Q: The target is a sensory transduction regulator: MKELNLIESITVEQLSEVLQAAGYRVNRTEQNDVVQLLSASQGIGYAVRFGNPAVEPGAYVDYTFSCALRIQGELPSGLAEQWNTSRRFARVSRQGEFLVMEMDVIVAAGVSEKHLRSTLELWDRLLLEFIVYLRDYSRNAAAEQAPAAETADSTAEVSPEEA

The starting binder is a nanobody: QVKLEESGGGLVQAGGSLRLSCAASGSTSSISFMGWFRQAPGKEREFVADILLSGGITYYADSVKGRFTIYRDNYKNTVYLQMNSLKPEDTAVYYCNAFAILEFKEYWGQGTQVTVSS

Predicted starting complex, target first:
Amino acid sequence: MKELNLIESITVEQLSEVLQAAGYRVNRTEQNDVVQLLSASQGIGYAVRFGNPAVEPGAYVDYTFSCALRIQGELPSGLAEQWNTSRRFARVSRQGEFLVMEMDVIVAAGVSEKHLRSTLELWDRLLLEFIVYLRDYSRNAAAEQAPAAETADSTAEVSPEEA
Amino acid sequence: QVKLEESGGGLVQAGGSLRLSCAASGSTSSISFMGWFRQAPGKEREFVADILLSGGITYYADSVKGRFTIYRDNYKNTVYLQMNSLKPEDTAVYYCNAFAILEFKEYWGQGTQVTVSS
């Protein structure tokens, strides 16, 4: 029986290995000494930014998943607020031309490898929910403007968290 | 700019099948979802089905689950709606719809008539 080993800090390489073990392609980028991991789920791109440094050189005690969409059209008011008041775990904000969804992960004080995998699975689900949310939000806005578009009143939402 | 062209509508007897096609042209790399809505005379337009093009995940209205199948052609910007076990209640104009997430904009086709006789 193996003892549970806790992860109290994580390097860029270690997190990259966790993502790859889960089946994701991962690209590392570095600009001005800022490193990020780039990946995608369901064809939806995201980044991982590393946060507070740990005592160990090259390690961190937290990191953030981030999906940033550069919106070129008009984005309806209230979209981010409605997400943030009705959803858990990830926040949405407008940052200039970008609409950004983010989820923080803390490893300080120790977490299991299974915990890291579970947070990745949660992020994967949140990405899909976010894209579906944007689709549904657009359909509601179109229905208010013209009779050519209507929001479906049936099971158009497939997300397990929206029943 | 995106253009959507539907085809495959027509007259069919109840219990029959039809396959609708929607071909997207123009700035198609911006499209996230493609799918179908329908509108019967005197009724509001309603959702039928759509598909997330990048991942292939599909969504269906309850009224068509198990009878209709949406799928995409990976080497073309085309989606199909296979409609089986058709009922007179399926009679409507079917509109192709695309959502371009980075434009935050929907595109619509001109519609194709589906008529299911009893």
């Amino acid at each position: 029986m193996k003892e549970l080993n806790l992860i109290e800090s994580i390097t860029v390489e270690q997190l990259s290995e966790v993502l790859q073990a889960a089946g994701y392609r991962v690209n590392r980028t570095e600009q001005n000494d800022v490193v990020q991991l780039l990946s995608a789920s369901q064809g939806i791109g995201y980044a991982v930014r590393f946060g507070n440094p740990a005592v160990e050189p090259g390690a961190y005690v937290d990191y953030t998943f981030s999906c940033a969409l550069r919106i070129q059209g008009e984005l309806p008011s209230g979209l981010a607020e409605q997400w943030n008041t009705s959803r858990r775990f990830a926040r949405v904000s407008r940052q200039g031309e970008f609409l950004v969804m983010e989820m923080d992960v803390i490893v300080a004080a120790g977490v299991s490898e299974k915990h890291l995998r579970s947070t990745l699975e949660l992020w994967d689900r949140l990405l899909l929910e976010f894209i579906v949310y944007l689709r549904d939000y657009s359909r509601n806005a179109a229905a208010e403007q013209a009779p050519a578009a209507e929001t479906a009143d049936s099971t158009a939402e497939v997300s397990p968290e929206e029943a | 700019q995106v253009k959507l062209e539907e085809s495959g509508g027509g007259l069919v007897q109840a219990g029959g099948s039809l396959r609708l096609s929607c071909a997207a042209s123009g700035s198609t790399s911006s499209i996230s979802f493609m799918g179908w809505f329908r509108q019967a005379p005197g009724k509001e337009r309603e959702f039928v089905a759509d598909i997330l093009l990048s991942g292939g995940i599909t969504y269906y209205a309850d009224s068509v689950k198990g009878r209709f199948t949406i799928y995409r052609d990976n080497y073309k910007n085309t989606v199909y709606l296979q409609m089986n076990s058709l009922k007179p209640e399926d009679t409507a104009v079917y509109y192709c719809n695309a959502f371009a997430i980075l434009e935050f904009k929907e595109y619509w086709g001109q519609g194709t008539q589906v008529t299911v006789s009893s």

Where does it sit?

A: Against the target's helical stretch from L128 to R139, with patches around Q42 and from L69 to L79. Every structure and effect on binding here is a model's prediction, not a measurement. Numbering is sequential along each chain. Positions refer to the binder, while residues written like R135 are the target's unless marked otherwise.

Q: Round one changes F to W at position 33 and F to M at position 104. What happens?

A: The first phenylalanine touches I131, V132 and R135; the second nestles among L75, P76, L79, L134, Y137 and S138. The pair is predicted to diminish binding greatly against the start, which remains the incumbent, the design each round builds on. Tryptophan keeps its partners, but methionine retains only L75 and P76, probably underfilling a hydrophobic pocket.

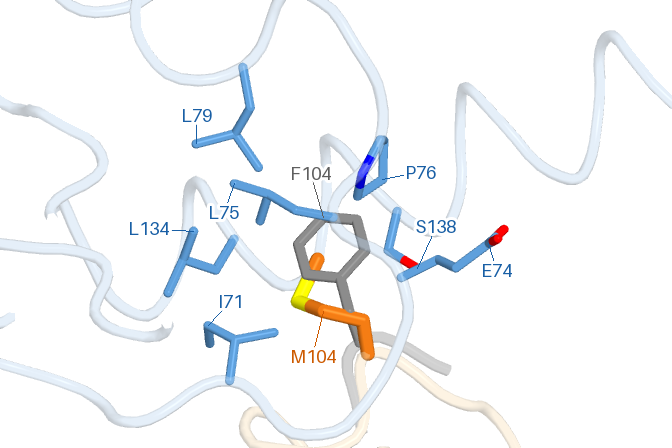
F to M at position 104 near L75, P76 and L134, with the old side chain gray, the new orange and target residues blue. Only one of the repeated predictions is pictured each time, with dashes for its possible hydrogen bonds; only those that persist from model to model count as bonds in the text.

Q: What about F to W at position 99, L to M at 102 and F to Y at 104?

A: Position 99 lies against L134, R135 and S138, 102 against L69, and 104 in that pocket. By the model, this variant is far less likely to bind. Tryptophan holds its contacts, methionine loses L69, and tyrosine loses Y137 while hydrogen-bonding to the L134 and S138 backbones. The larger rings may fit poorly.

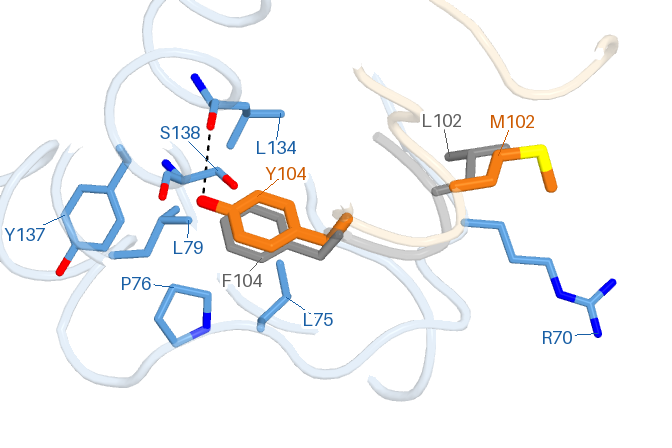
F to Y at position 104 and L to M at 102, with R70, L75 and L134.

Q: And L to Y at position 52 with E to N at 106?

A: The leucine only grazes Q42, L128 and I131; the glutamate rests on R139. The changes are predicted to be beneficial, and both enter the incumbent. Tyrosine packs against all three neighbours and hydrogen-bonds to the Q42 backbone, while asparagine bonds to S138. Together these plausibly outweigh the Q42 contacts that positions 54 and 57 lose as the binder shifts.

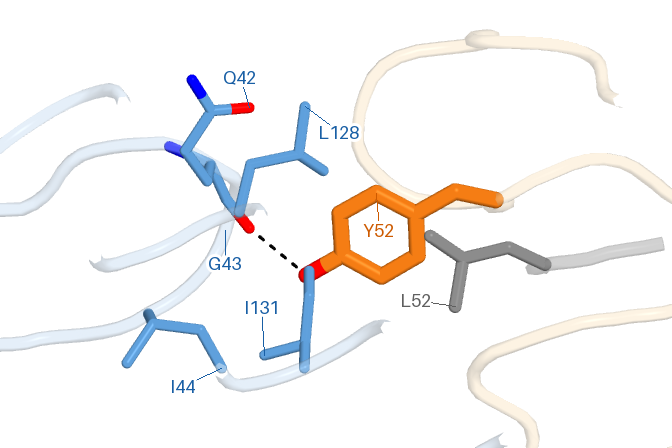
L to Y at position 52, beside Q42, L128 and I131.

Q: Next, D to E at position 50, F to D at 99 and L to Y at 102?

A: The aspartate forms salt bridges with R135 and R139, the phenylalanine covers the helix, and the leucine meets L69. Predicted binding diminishes. Both bridges survive, position 99 adds another to R135, and tyrosine reaches I131 and L134. Partly burying a charge in place of a ring may cost more than these contacts repay.

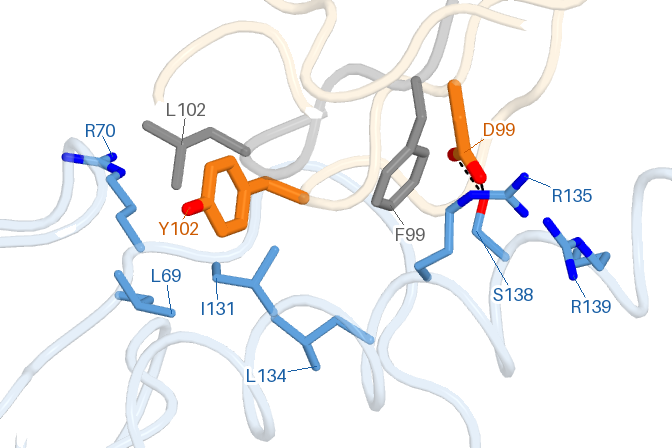
L to Y at position 102 and F to D at 99, with L69, L134 and R135.

Q: How do F to H at position 33, I to F at 57 and Y to N at 59 fare?

A: The originals line the helix: 33 around I131, 57 on L128, 59 on V132. The set is predicted to be strongly deleterious. No reliable placement emerges, so contacts cannot explain why.

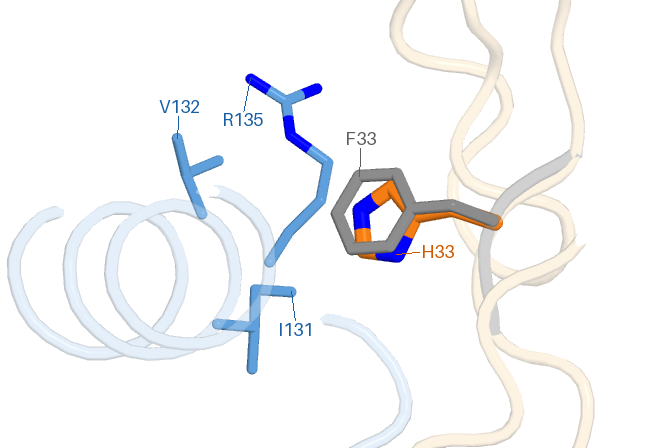
F to H at position 33, overlaid on the incumbent's pose near I131, V132 and R135.

Q: What of I to T at position 101 and L to F at 102?

A: These touch I131 and L69, respectively. The model makes the variant less likely to bind. Phenylalanine preserves the leucine's contacts, but threonine merely brushes its hydrophobic surroundings, suggesting lost nonpolar packing.

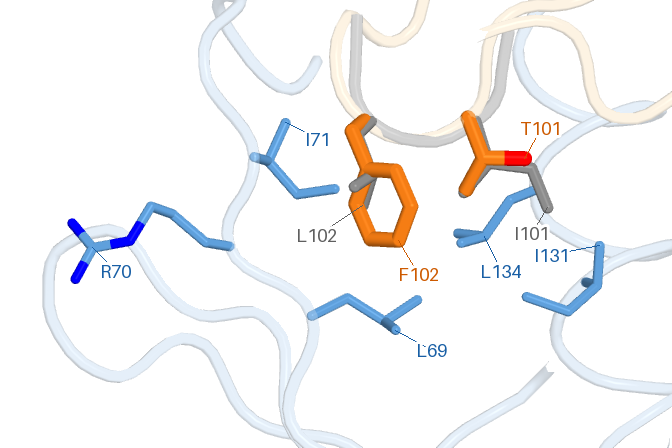
L to F at position 102 and I to T at 101, near L69, I71 and I131.

Q: Then Y to S at position 52 and S to A at 54?

A: The tyrosine spans Q42, L128 and I131; the serine bonds to the G43 backbone. Predicted binding falls sharply. Alanine touches Q42, but position 52 has no lasting partner. Losing the ring and both hydrogen bonds probably loosens this edge.

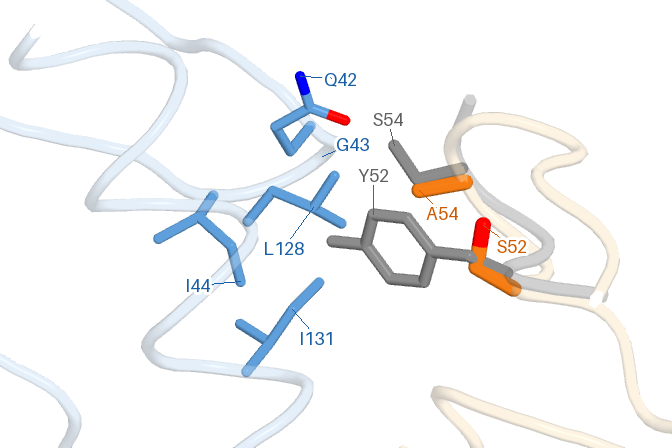
Y to S at position 52 and S to A at 54, beside Q42, G43 and L128.

Q: And F to Y at position 99 with I to A at 101?

A: Both sit on the helix, 99 around L134 and 101 on I131. The predicted effect is severely deleterious. Tyrosine adds hydrogen bonds to L134 and S138 and alanine still meets I131, but binder F104 leaves Y137 and S138 for I71 and L99. That displacement may be the cost.

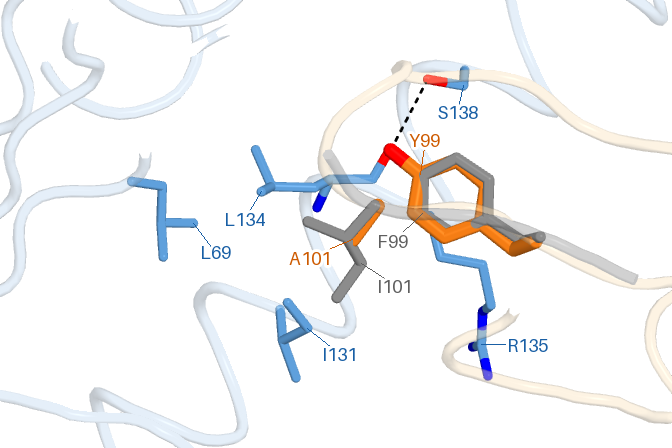
F to Y at position 99 and I to A at 101, with I131, L134 and S138.

Q: What follows from F to I at position 33, F to G at 99 and K to R at 105?

A: Both rings contact R135; the lysine has no regular partner. Binding becomes far less likely, by the model, with no dependable pose. Removing two aromatics plausibly strips too much support from the helix.

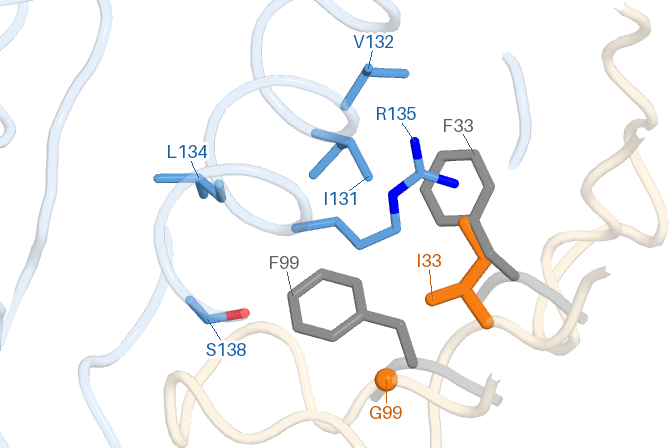
F to I at position 33 and F to G at 99, around I131, L134 and R135.

Q: How about Y to W at position 52, Y to I at 59 and F to L at 99?

A: The originals cover the Q42 patch, V132 and the L134 region, respectively. This round is predicted to diminish binding greatly. Tryptophan keeps the backbone bond but packs only against I131, isoleucine moves to R135, and leucine trades L134 for R139. Binder F104 also loses L134 and Y137, suggesting a poorer hydrophobic fit overall.

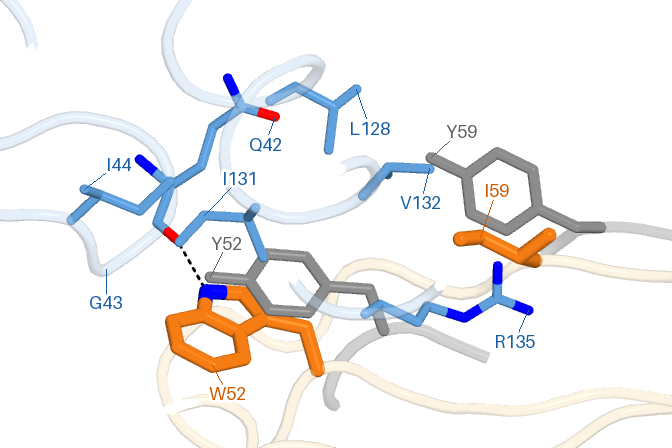
Y to W at position 52 and Y to I at 59, with Q42, I131 and V132.

Q: And F to S at position 33 with I to R at 57?

A: The ring covers I131, V132 and R135; the isoleucine touches L128. The prediction is strongly deleterious. Arginine retains L128, whereas serine only skims R135 and R139, probably leaving the helix's nonpolar face poorly covered.

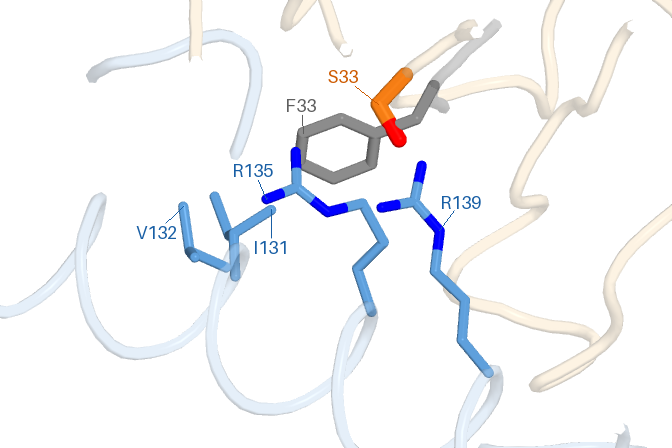
F to S at position 33, near I131, V132, R135 and R139.

Q: What do Y to E at position 52 and F to I at 104 do?

A: These rings occupy the Q42 patch and the L75 pocket. The model finds binding much less likely and settles on no trustworthy arrangement. Presumably neither replacement supplies the broad surface of a ring.

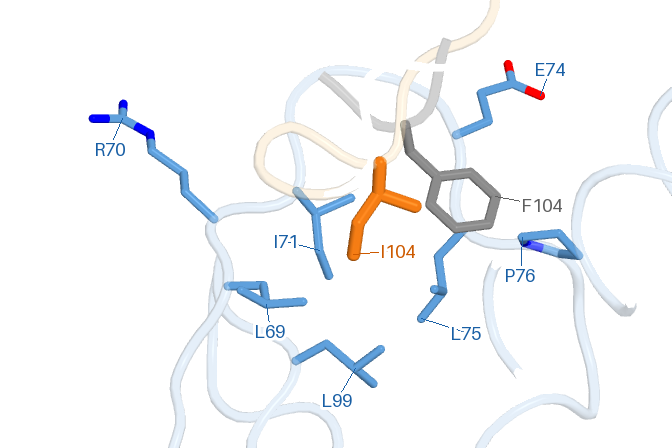
F to I at position 104, with I71, L75 and P76.

Q: Next, G to A at position 55, A to V at 100 and L to A at 102?

A: Only the leucine has steady contacts, touching L69 and pairing backbones with Q72. The trio is predicted to boost binding and joins the incumbent. Position 55 now touches Q42, valine has no stable partner, and 102 gives up L69 but keeps its backbone bond. The added methyl at 55 may help, though no change is isolated.

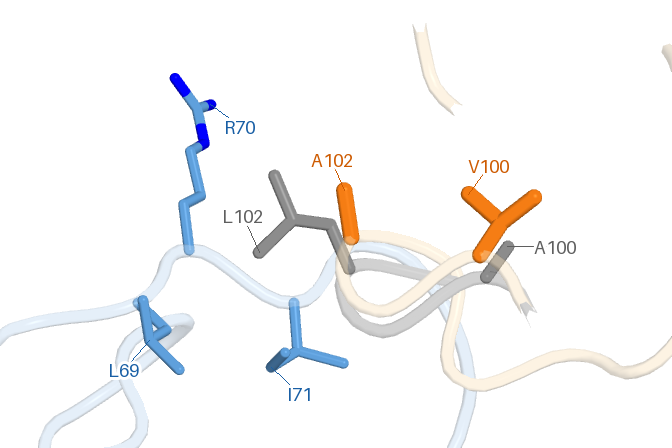
L to A at position 102 and A to V at 100, with L69, R70 and I71.

Q: And D to S at position 50 with F to G at 104?

A: The aspartate pairs with R135 and R139, and the phenylalanine fills the pocket. A steep loss of binding is predicted. The pose is uncertain, but removing both the charge and the ring is a likely cause.

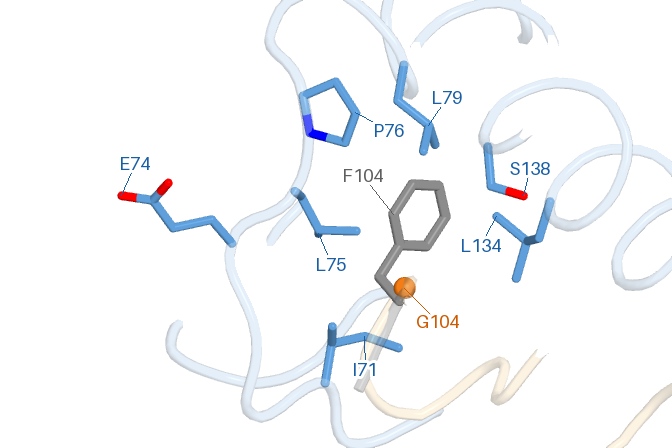
F to G at position 104, overlaid on the incumbent's pose near L75, L79 and L134.

Q: What about Y to W at position 59, F to A at 99 and F to W at 104?

A: They contact V132, the L134 region and the pocket, respectively. The combination is predicted to be deleterious. Position 59 gains L128 and 104 gains I71 and G73, but alanine loses hold of the helix, which may outweigh those gains.

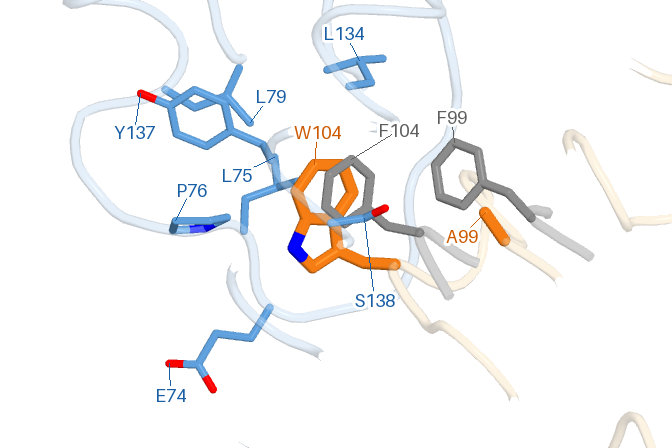
F to W at position 104 and F to A at 99, with L75, L134 and Y137.

Q: And Y to W at position 59 again, with Y to D at 52?

A: Position 59 touches V132, while 52 now reaches I44 besides Q42, L128 and I131. This design is far less likely to bind, by the model. Tryptophan again adds L128, but aspartate scarcely reaches Q42 and seems too short and polar for the patch.

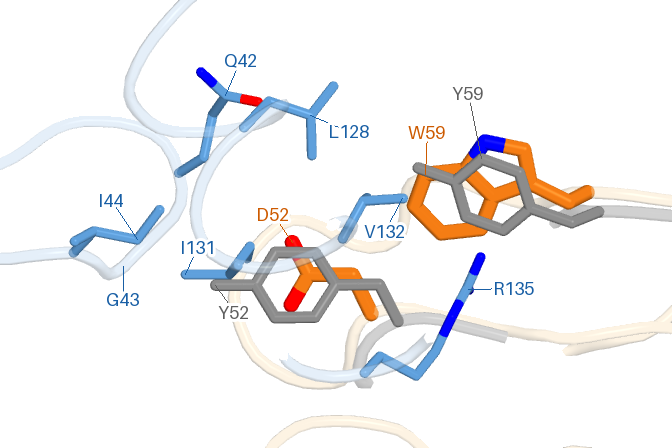
Y to D at position 52 and Y to W at 59, near Q42, L128 and V132.

Q: How do S to N at position 32, A to L at 102 and K to R at 105 fare?

A: Only the alanine engages steadily, through its backbone bond to Q72. The round is predicted to be about neutral, so the incumbent stays. Leucine regains L69 and the others remain unengaged, suggesting that this packing adds little.

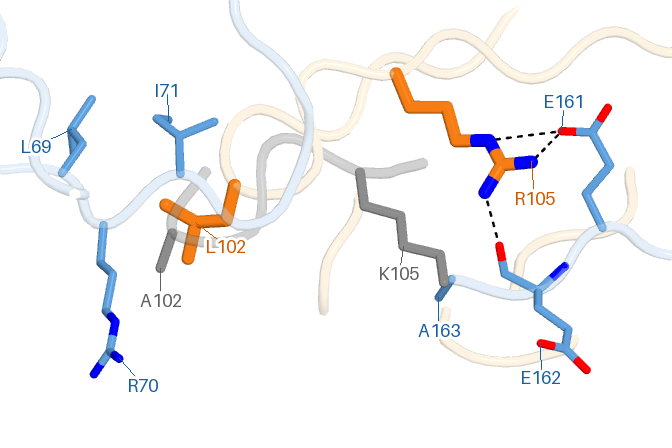
A to L at position 102 and K to R at 105, with L69, R70 and E162.

Q: Which design comes out best?

A: The one carrying L to Y at position 52, G to A at 55, A to V at 100, L to A at 102 and E to N at 106. By the model, it is far more likely to bind than the start, with a confidently predicted interface: QVKLEESGGGLVQAGGSLRLSCAASGSTSSISFMGWFRQAPGKEREFVADIYLSAGITYYADSVKGRFTIYRDNYKNTVYLQMNSLKPEDTAVYYCNAFVIAEFKNYWGQGTQVTVSS

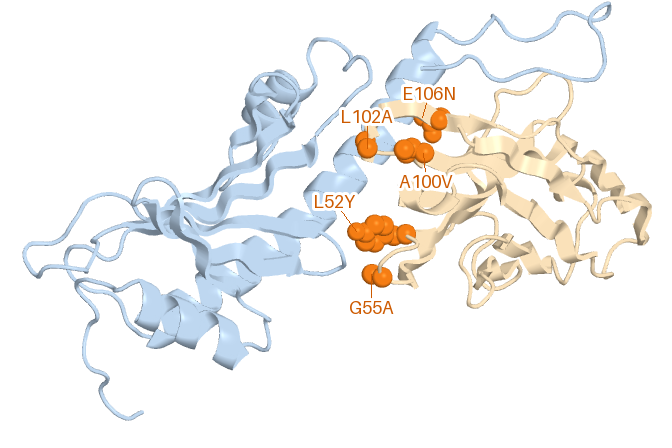
The final complex, target pale blue and binder pale orange, with side chains that differ from the start as orange spheres.

Q: What does this target want from a binder?

A: The predictions favor phenylalanines at positions 33 and 99 against the helix, another at 104 in the hydrophobic pocket, and tyrosine at 52 for packing and a bond to Q42. Aspartate at 50 complements R135 and R139, asparagine at 106 meets S138, and positions 55, 57, 59 and 101 supply nonpolar surface. At 102, the backbone bond appears to suffice.

They disfavor small or charged replacements for the four main rings, and no variant enlarging them comes out ahead. Because every round combines changes, these preferences for individual positions remain inferences.